A methionine on one helix of the target, the Enterobacterales UPF0213 protein SAMN05421784_10485, lay where two helices of a 72-residue minibinder met its surface.

Target sequence: MNIKESNWYIYLIRTQSGSLYTGITTDISRRLMQHASGKGAKALRGKGPLILVYQSLVKDRETALKVEYRIKKLSKRQKERLIMLQPLCITTYLVTFGLSEKFLTQSVNP

Starting binder: QNLDFSNMSVANALYVGVQYILHYLENGEKERAKRLMRRLMKDPVLRKEVLRVADDPPDEVKELLKEVLEEQ

Backbone model:
Amino acid sequence: MNIKESNWYIYLIRTQSGSLYTGITTDISRRLMQHASGKGAKALRGKGPLILVYQSLVKDRETALKVEYRIKKLSKRQKERLIMLQPLCITTYLVTFGLSEKFLTQSVNP
Amino acid sequence: QNLDFSNMSVANALYVGVQYILHYLENGEKERAKRLMRRLMKDPVLRKEVLRVADDPPDEVKELLKEVLEEQ
């Protein structure tokens, strides 16, 4: 009940060009080593220095997959805001942010 | 890049450090790569993490790590 065999994380990496990569893992350091060694995502190969710009612990694998999907659907601007704000709880942030965006509808002004 | 603990998580510091080590090795700058590895291994927390994931980097980084450890 108290013991977790592994923790799940969501993370974002910024490439040299400024593009963002979203991933999940149970071991941030090992996964980053794989990316650094060219054994990870092919999209990151040859993209210069990579910088981890956000990470958050999530409850389990199912949550990690849902959060990853949601973040990948965000625009670049929305991802940059997420990175700027550094929310402690990513699931709460995405629920709150999503409701605000949907109710306001994109591009609508008073 | 500056591998200052106060400005980076352990995972990010290790990642950035290994990225630069690989860059130096690919460009034939082995002594620069060694100096950076020594810097990572100086910090007790980074050292522990480097050793924990030591099997994941490419062989050339693993070999460099062995060389640095043998200097002790």
């Amino acid at each position: 009940m108290n013991i977790k065999e592994s923790n799940w994380y969501i993370y974002l990496i910024r490439t040299q060009s400024g593009s963002l990569y979203t991933g999940i893992t149970t071991d941030i350091s090992r996964r980053l080593m794989q990316h650094a060694s060219g054994k990870g995502a092919k999209a990151l190969r040859g993209k210069g220095p990579l910088i981890l710009v956000y990470q958050s612990l999530v409850k389990d694998r199912e949550t990690a997959l849902k959060v990853e999907y949601r973040i990948k659907k965000l625009s670049k601007r929305q991802k940059e805001r997420l990175i700027m704000l550094q929310p402690l709880c990513i699931t709460t942030y995405l629920v709150t942010f999503g409701l605000s965006e949907k109710f306001l509808t994109q591009s609508v002004n008073p | 890049q500056n591998l200052d603990f106060s400005n980076m998580s352990v995972a990010n510091a290790l990642y950035v450090g290994v990225q630069y080590i690989l860059h130096y090795l690919e460009n034939g700058e082995k002594e620069r790569a060694k100096r950076l590895m020594r810097r990572l291994m100086k910090d007790p927390v980074l050292r522990k993490e480097v050793l924990r994931v030591a099997d994941d980097p490419p062989d050339e980084v693993k070999e460099l790590l062995k060389e640095v450890l043998e200097e002790q």

That residue, Met33, touched Leu14, Tyr15 and Val18 on the binder's first helix and Asp56 on its third. Every structure and outcome described here came from a computational prediction, not a laboratory measurement. Each mutant was built from and compared with the reference, the best design up to that point.

## Mutant 1

With valine in place of Gln19 and tryptophan in place of Asp56, the mutant was predicted to bind about as well as the starting design. Val19, on the first helix, settled against the target's Ala36. Trp56 gave up a salt bridge to the target's Arg30 and a backbone hydrogen bond to its Lys39, and only grazed the surface. Gain and loss may have cancelled, and neither mutation was kept.

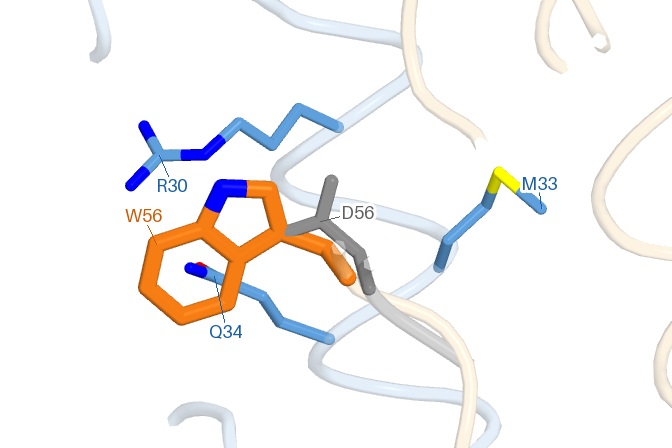
Tryptophan (new side chain, orange) in place of Asp56 (old, gray), with target residues Arg30, Met33 and Gln34 (blue). Dashes in these pictures mark polar contacts in a single prediction; the description keeps to bonds found in a majority of the models.

## Mutant 2

Alanine in place of Asp56 improved the predicted affinity and set a new reference. Of the aspartate's contacts, alanine retained only packing against the target's Met33. However, the binder's neighboring Asp55 took over the salt bridge to target Arg30, which may have compensated.

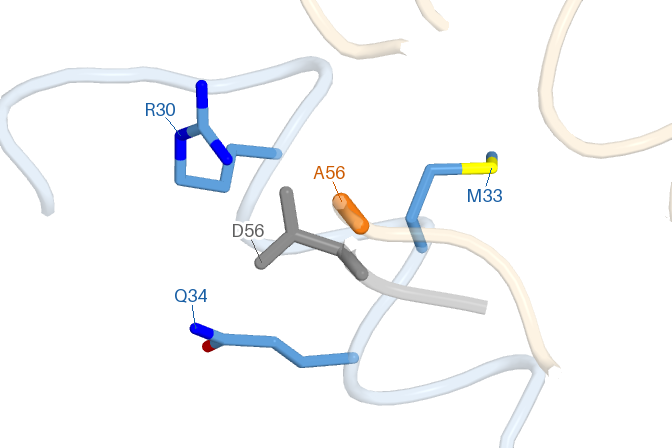
Alanine in place of Asp56, beside target Arg30, Met33 and Gln34.

## Mutant 3

According to the prediction, methionine in place of Tyr15 made the binder better at holding the target. Tyrosine had rested on the target's Leu32, Met33, Ala36 and Leu50. Methionine left Met33 but reached Ile13, Ile51 and Leu52, suggesting that a flexible chain fitted this hydrophobic patch better than a rigid ring. The binder's Gln19 inherited tyrosine's hydrogen bond to the target backbone at Leu50. This mutant became the reference.

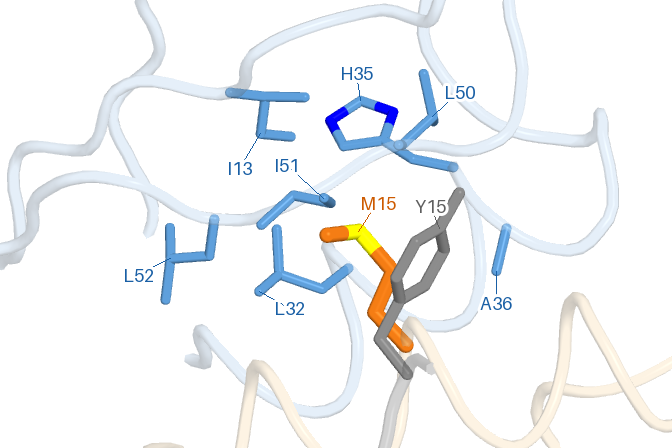
Methionine in place of Tyr15, among target Ile13, Leu32, Leu50, Ile51 and Leu52.

## Mutant 4

With glutamate in place of Gln19, computed affinity decreased. The contacts did not explain why: both residues touched the target's Ala36, Pro49 and Leu50 and hydrogen-bonded to the Leu50 backbone. A charge may have been costly on this largely nonpolar surface. Glutamine stayed.

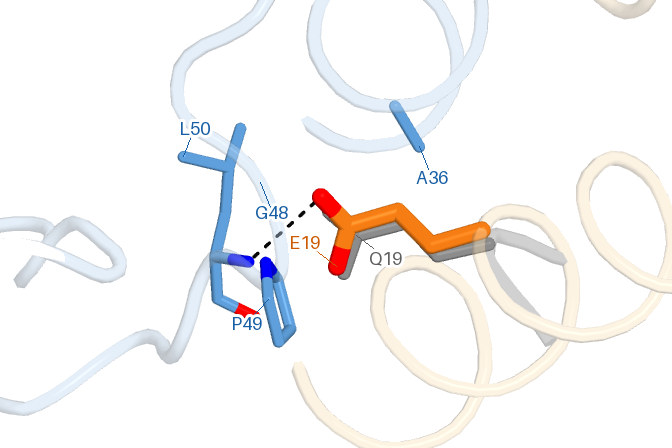
Glutamate in place of Gln19, near target Ala36, Pro49 and Leu50.

## Mutant 5

Tyrosine in place of Leu14 moved predicted binding in neither direction. The ring lay against the target's Met33 as leucine had, while nearby packing shifted with both gains and losses. Either large side chain apparently served to cover the methionine, and the reference was unchanged.

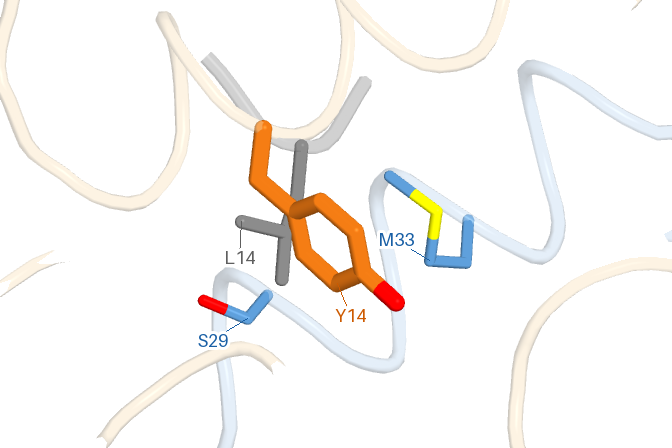
Tyrosine in place of Leu14, with target Ser29 and Met33.

## Mutant 6

The mutant with threonine in place of Leu22 was expected to bind much like the reference. On the first helix, leucine had only brushed the target's Ala36 and Ser37. Threonine made fuller contact with Ser37, but the binder's Leu14 slipped off target Met33. The mutation was not retained.

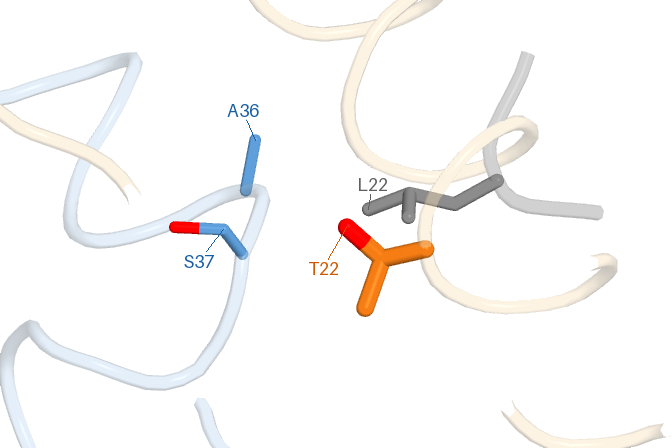
Threonine in place of Leu22, beside target Ala36 and Ser37.

## Mutant 7

Leucine in place of Ala11, together with tyrosine in place of Leu22, brought no real departure from the reference in modelled affinity. Ala11, also on the first helix, had touched only the target's Ile28, and leucine added Ser29, Leu32, Leu52 and Gln55. Tyr22 leaned on target Ser37, while the binder's Met15 lost target Ala36. The broader contact gave no evident advantage, and both mutations were dropped.

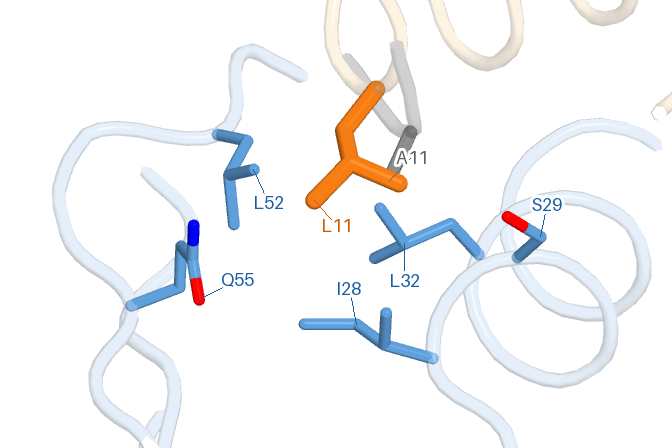
Leucine in place of Ala11, among target Ile28, Ser29, Leu32, Leu52 and Gln55.

## Mutant 8

In the prediction, asparagine in place of Leu14 made the binder far worse at holding the target. The mutant could not be placed reliably, so its contacts were unknown. A small polar amide was probably a poor substitute for leucine against the target's Met33. Leucine remained.

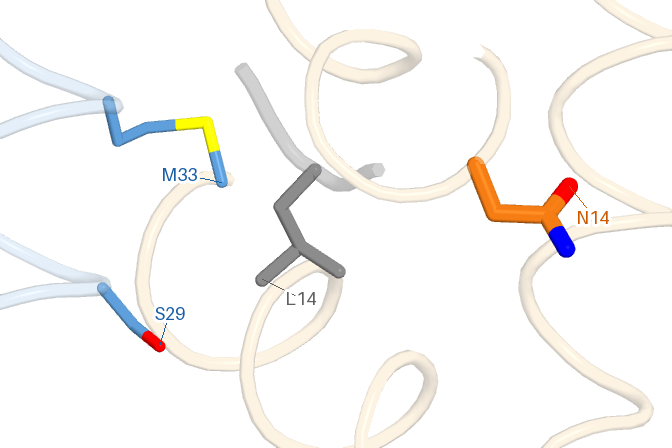
Asparagine in place of Leu14, overlaid on the earlier design's pose near target Ser29 and Met33.

## Mutant 9

With phenylalanine in place of Glu49, on the third helix, predicted affinity fell steeply. The ring still touched the target's Ser29 and removed a negative charge from beside its Asp27, but it could not make glutamate's hydrogen bond to Ser29. That bond may have mattered more than the repulsion, although the binder's Ala11 also lost target Ile28. Glutamate was kept.

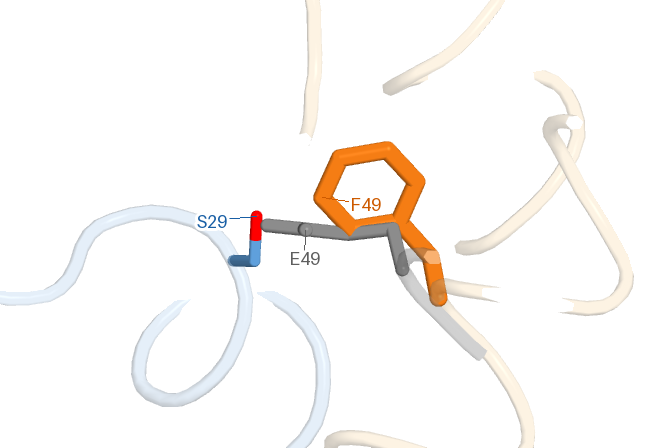
Phenylalanine in place of Glu49, beside target Ser29.

## Mutant 10

Serine in place of Met15 sent predicted binding downward. Serine hydrogen-bonded to the target backbone at Leu50, but of the whole hydrophobic patch it packed against Leu32 alone. The polar bond apparently could not repay the lost packing, so methionine stayed.

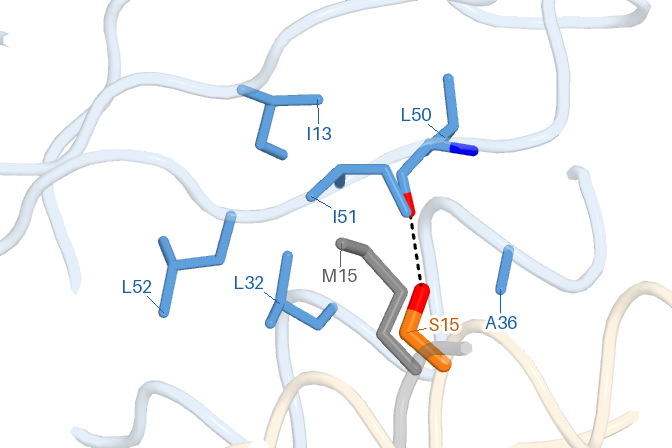
Serine in place of Met15, with target Ile13, Leu32, Leu50 and Leu52.

## Mutant 11

Against the reference, the mutant with lysine in place of Leu14 was predicted to bind far more weakly. No trustworthy arrangement of the complex emerged, and the mutation was discarded. Taken with tyrosine and asparagine, lysine suggested that this position needed a largely nonpolar face toward the target's Met33.

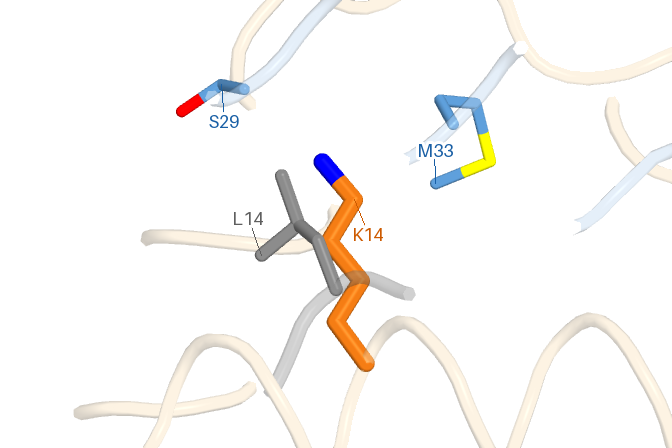
Lysine in place of Leu14, near target Ser29 and Met33.

## Mutant 12

Proline in place of Ala11, combined with aspartate in place of Ala56, gave an improvement in computed affinity. Pro11 touched the target's Leu32 as well as Ile28. Asp56 recovered its salt bridge to target Arg30 and backbone hydrogen bond to Lys39, and added a hydrogen bond to Gln34. Alanine had earlier outperformed aspartate here, so the aspartate's value may have depended on its surroundings, or proline may have outweighed its cost. Neither mutation could be credited alone, and both entered the reference.

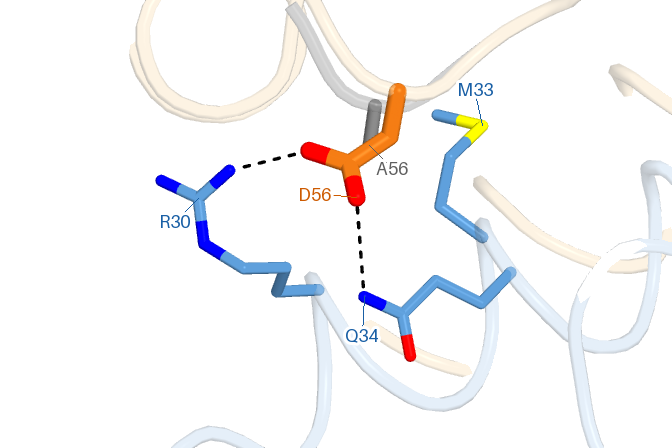
Aspartate in place of Ala56, with target Arg30, Met33 and Gln34.

## Mutant 13

As modelled, tyrosine in place of Met15 left the binder much less able to hold the target. The ring regained the target's Met33 and the hydrogen bond to its Leu50 backbone, but forfeited Ile13, Ile51 and Leu52. Serine had missed the same residues, strengthening the inference that reaching them was methionine's advantage. The reference stood.

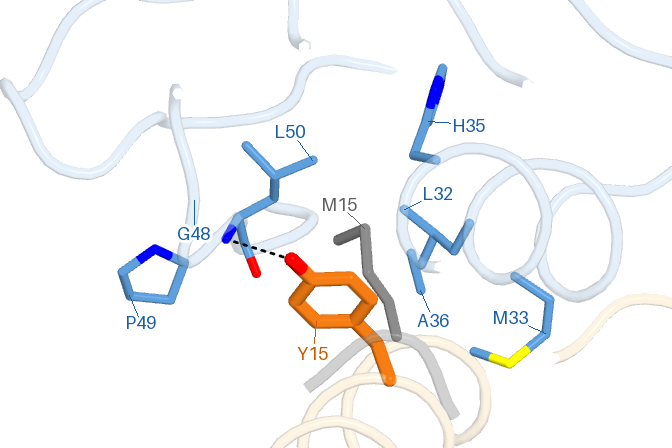
Tyrosine in place of Met15, among target Leu32, Met33, Ala36 and Leu50.

## Mutant 14

With methionine in place of Pro57, in the loop after the third helix, predicted affinity increased. Both residues touched the target's Met33, but Met57 also formed a backbone hydrogen bond to target Lys39, and the binder's Asp56 gained one to target Ser37. Removing the proline ring may have freed the backbone to make these bonds. The mutation was carried forward.

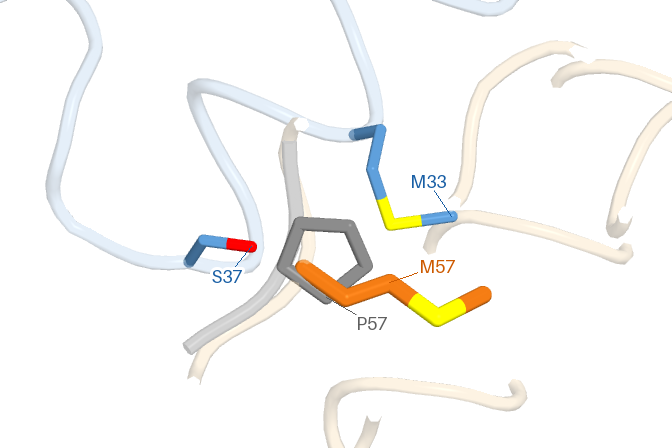
Methionine in place of Pro57, beside target Met33 and Ser37.

## Mutant 15

For phenylalanine in place of Met57, the predicted change in binding was downward. Contact with the target's Met33 survived, but the backbone bond to its Lys39 did not, and the binder's Val53 lost target Ser29 and Met33. Hydrophobicity alone seemed insufficient, perhaps because the bulky ring displaced its neighbors. Methionine was retained.

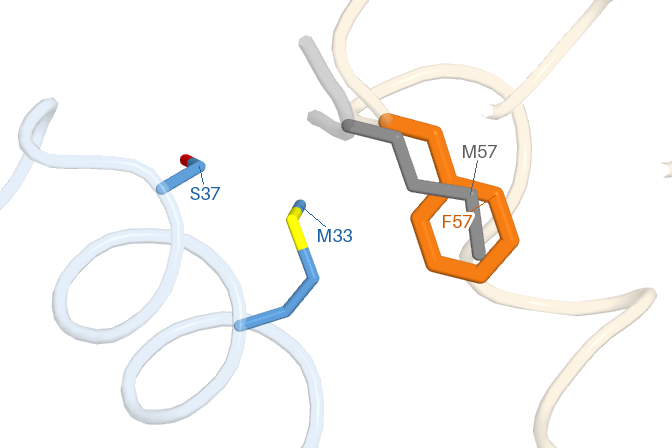
Phenylalanine in place of Met57, near target Met33 and Ser37.

## Mutant 16

The mutant with lysine in place of Met57 was computed to bind far more weakly than the reference. Lysine still lay against the target's Met33, yet both it and the adjacent Asp56 lacked backbone bonds to target Lys39. Repulsion between the lysines was a possible cause. The mutation was rejected.

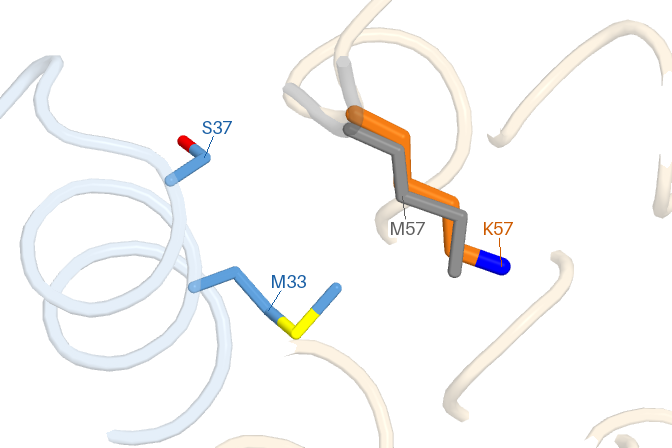
Lysine in place of Met57, with target Met33 and Ser37.

## The resulting design

Mutant 14 was the best overall, with a confidently modelled interface and far better predicted binding than the start. It carried proline in place of Ala11, methionine in place of Tyr15 and methionine in place of Pro57, with position 56 back at aspartate.

Final binder: QNLDFSNMSVPNALMVGVQYILHYLENGEKERAKRLMRRLMKDPVLRKEVLRVADDMPDEVKELLKEVLEEQ

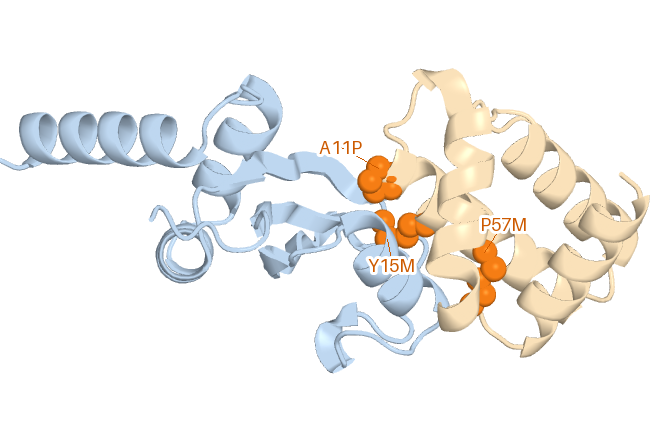
The final complex, with the target pale blue, the binder pale orange and side chains that differ from the start as orange spheres.

The predictions favored a binder that surrounded the target's Met33 with nonpolar side chains, here Leu14, Val18, Val53 and Met57, and extended a flexible methionine from position 15 toward target Ile13, Ile51 and Leu52. Polar contacts framed this core. The binder's Asn12 and Gln19 bonded to the target backbone, Glu49 bonded to target Ser29, and Arg52 and Asp56 paired with target Asp27 and Arg30. The backbone at binder positions 56 and 57 engaged target Lys39.

Binder positions 11, 22 and 56 tolerated varied side chains. The choices to avoid, as predicted, were a small polar or charged residue at 14, serine or tyrosine at 15, a negative charge at 19, phenylalanine at 49, and phenylalanine or especially lysine at 57.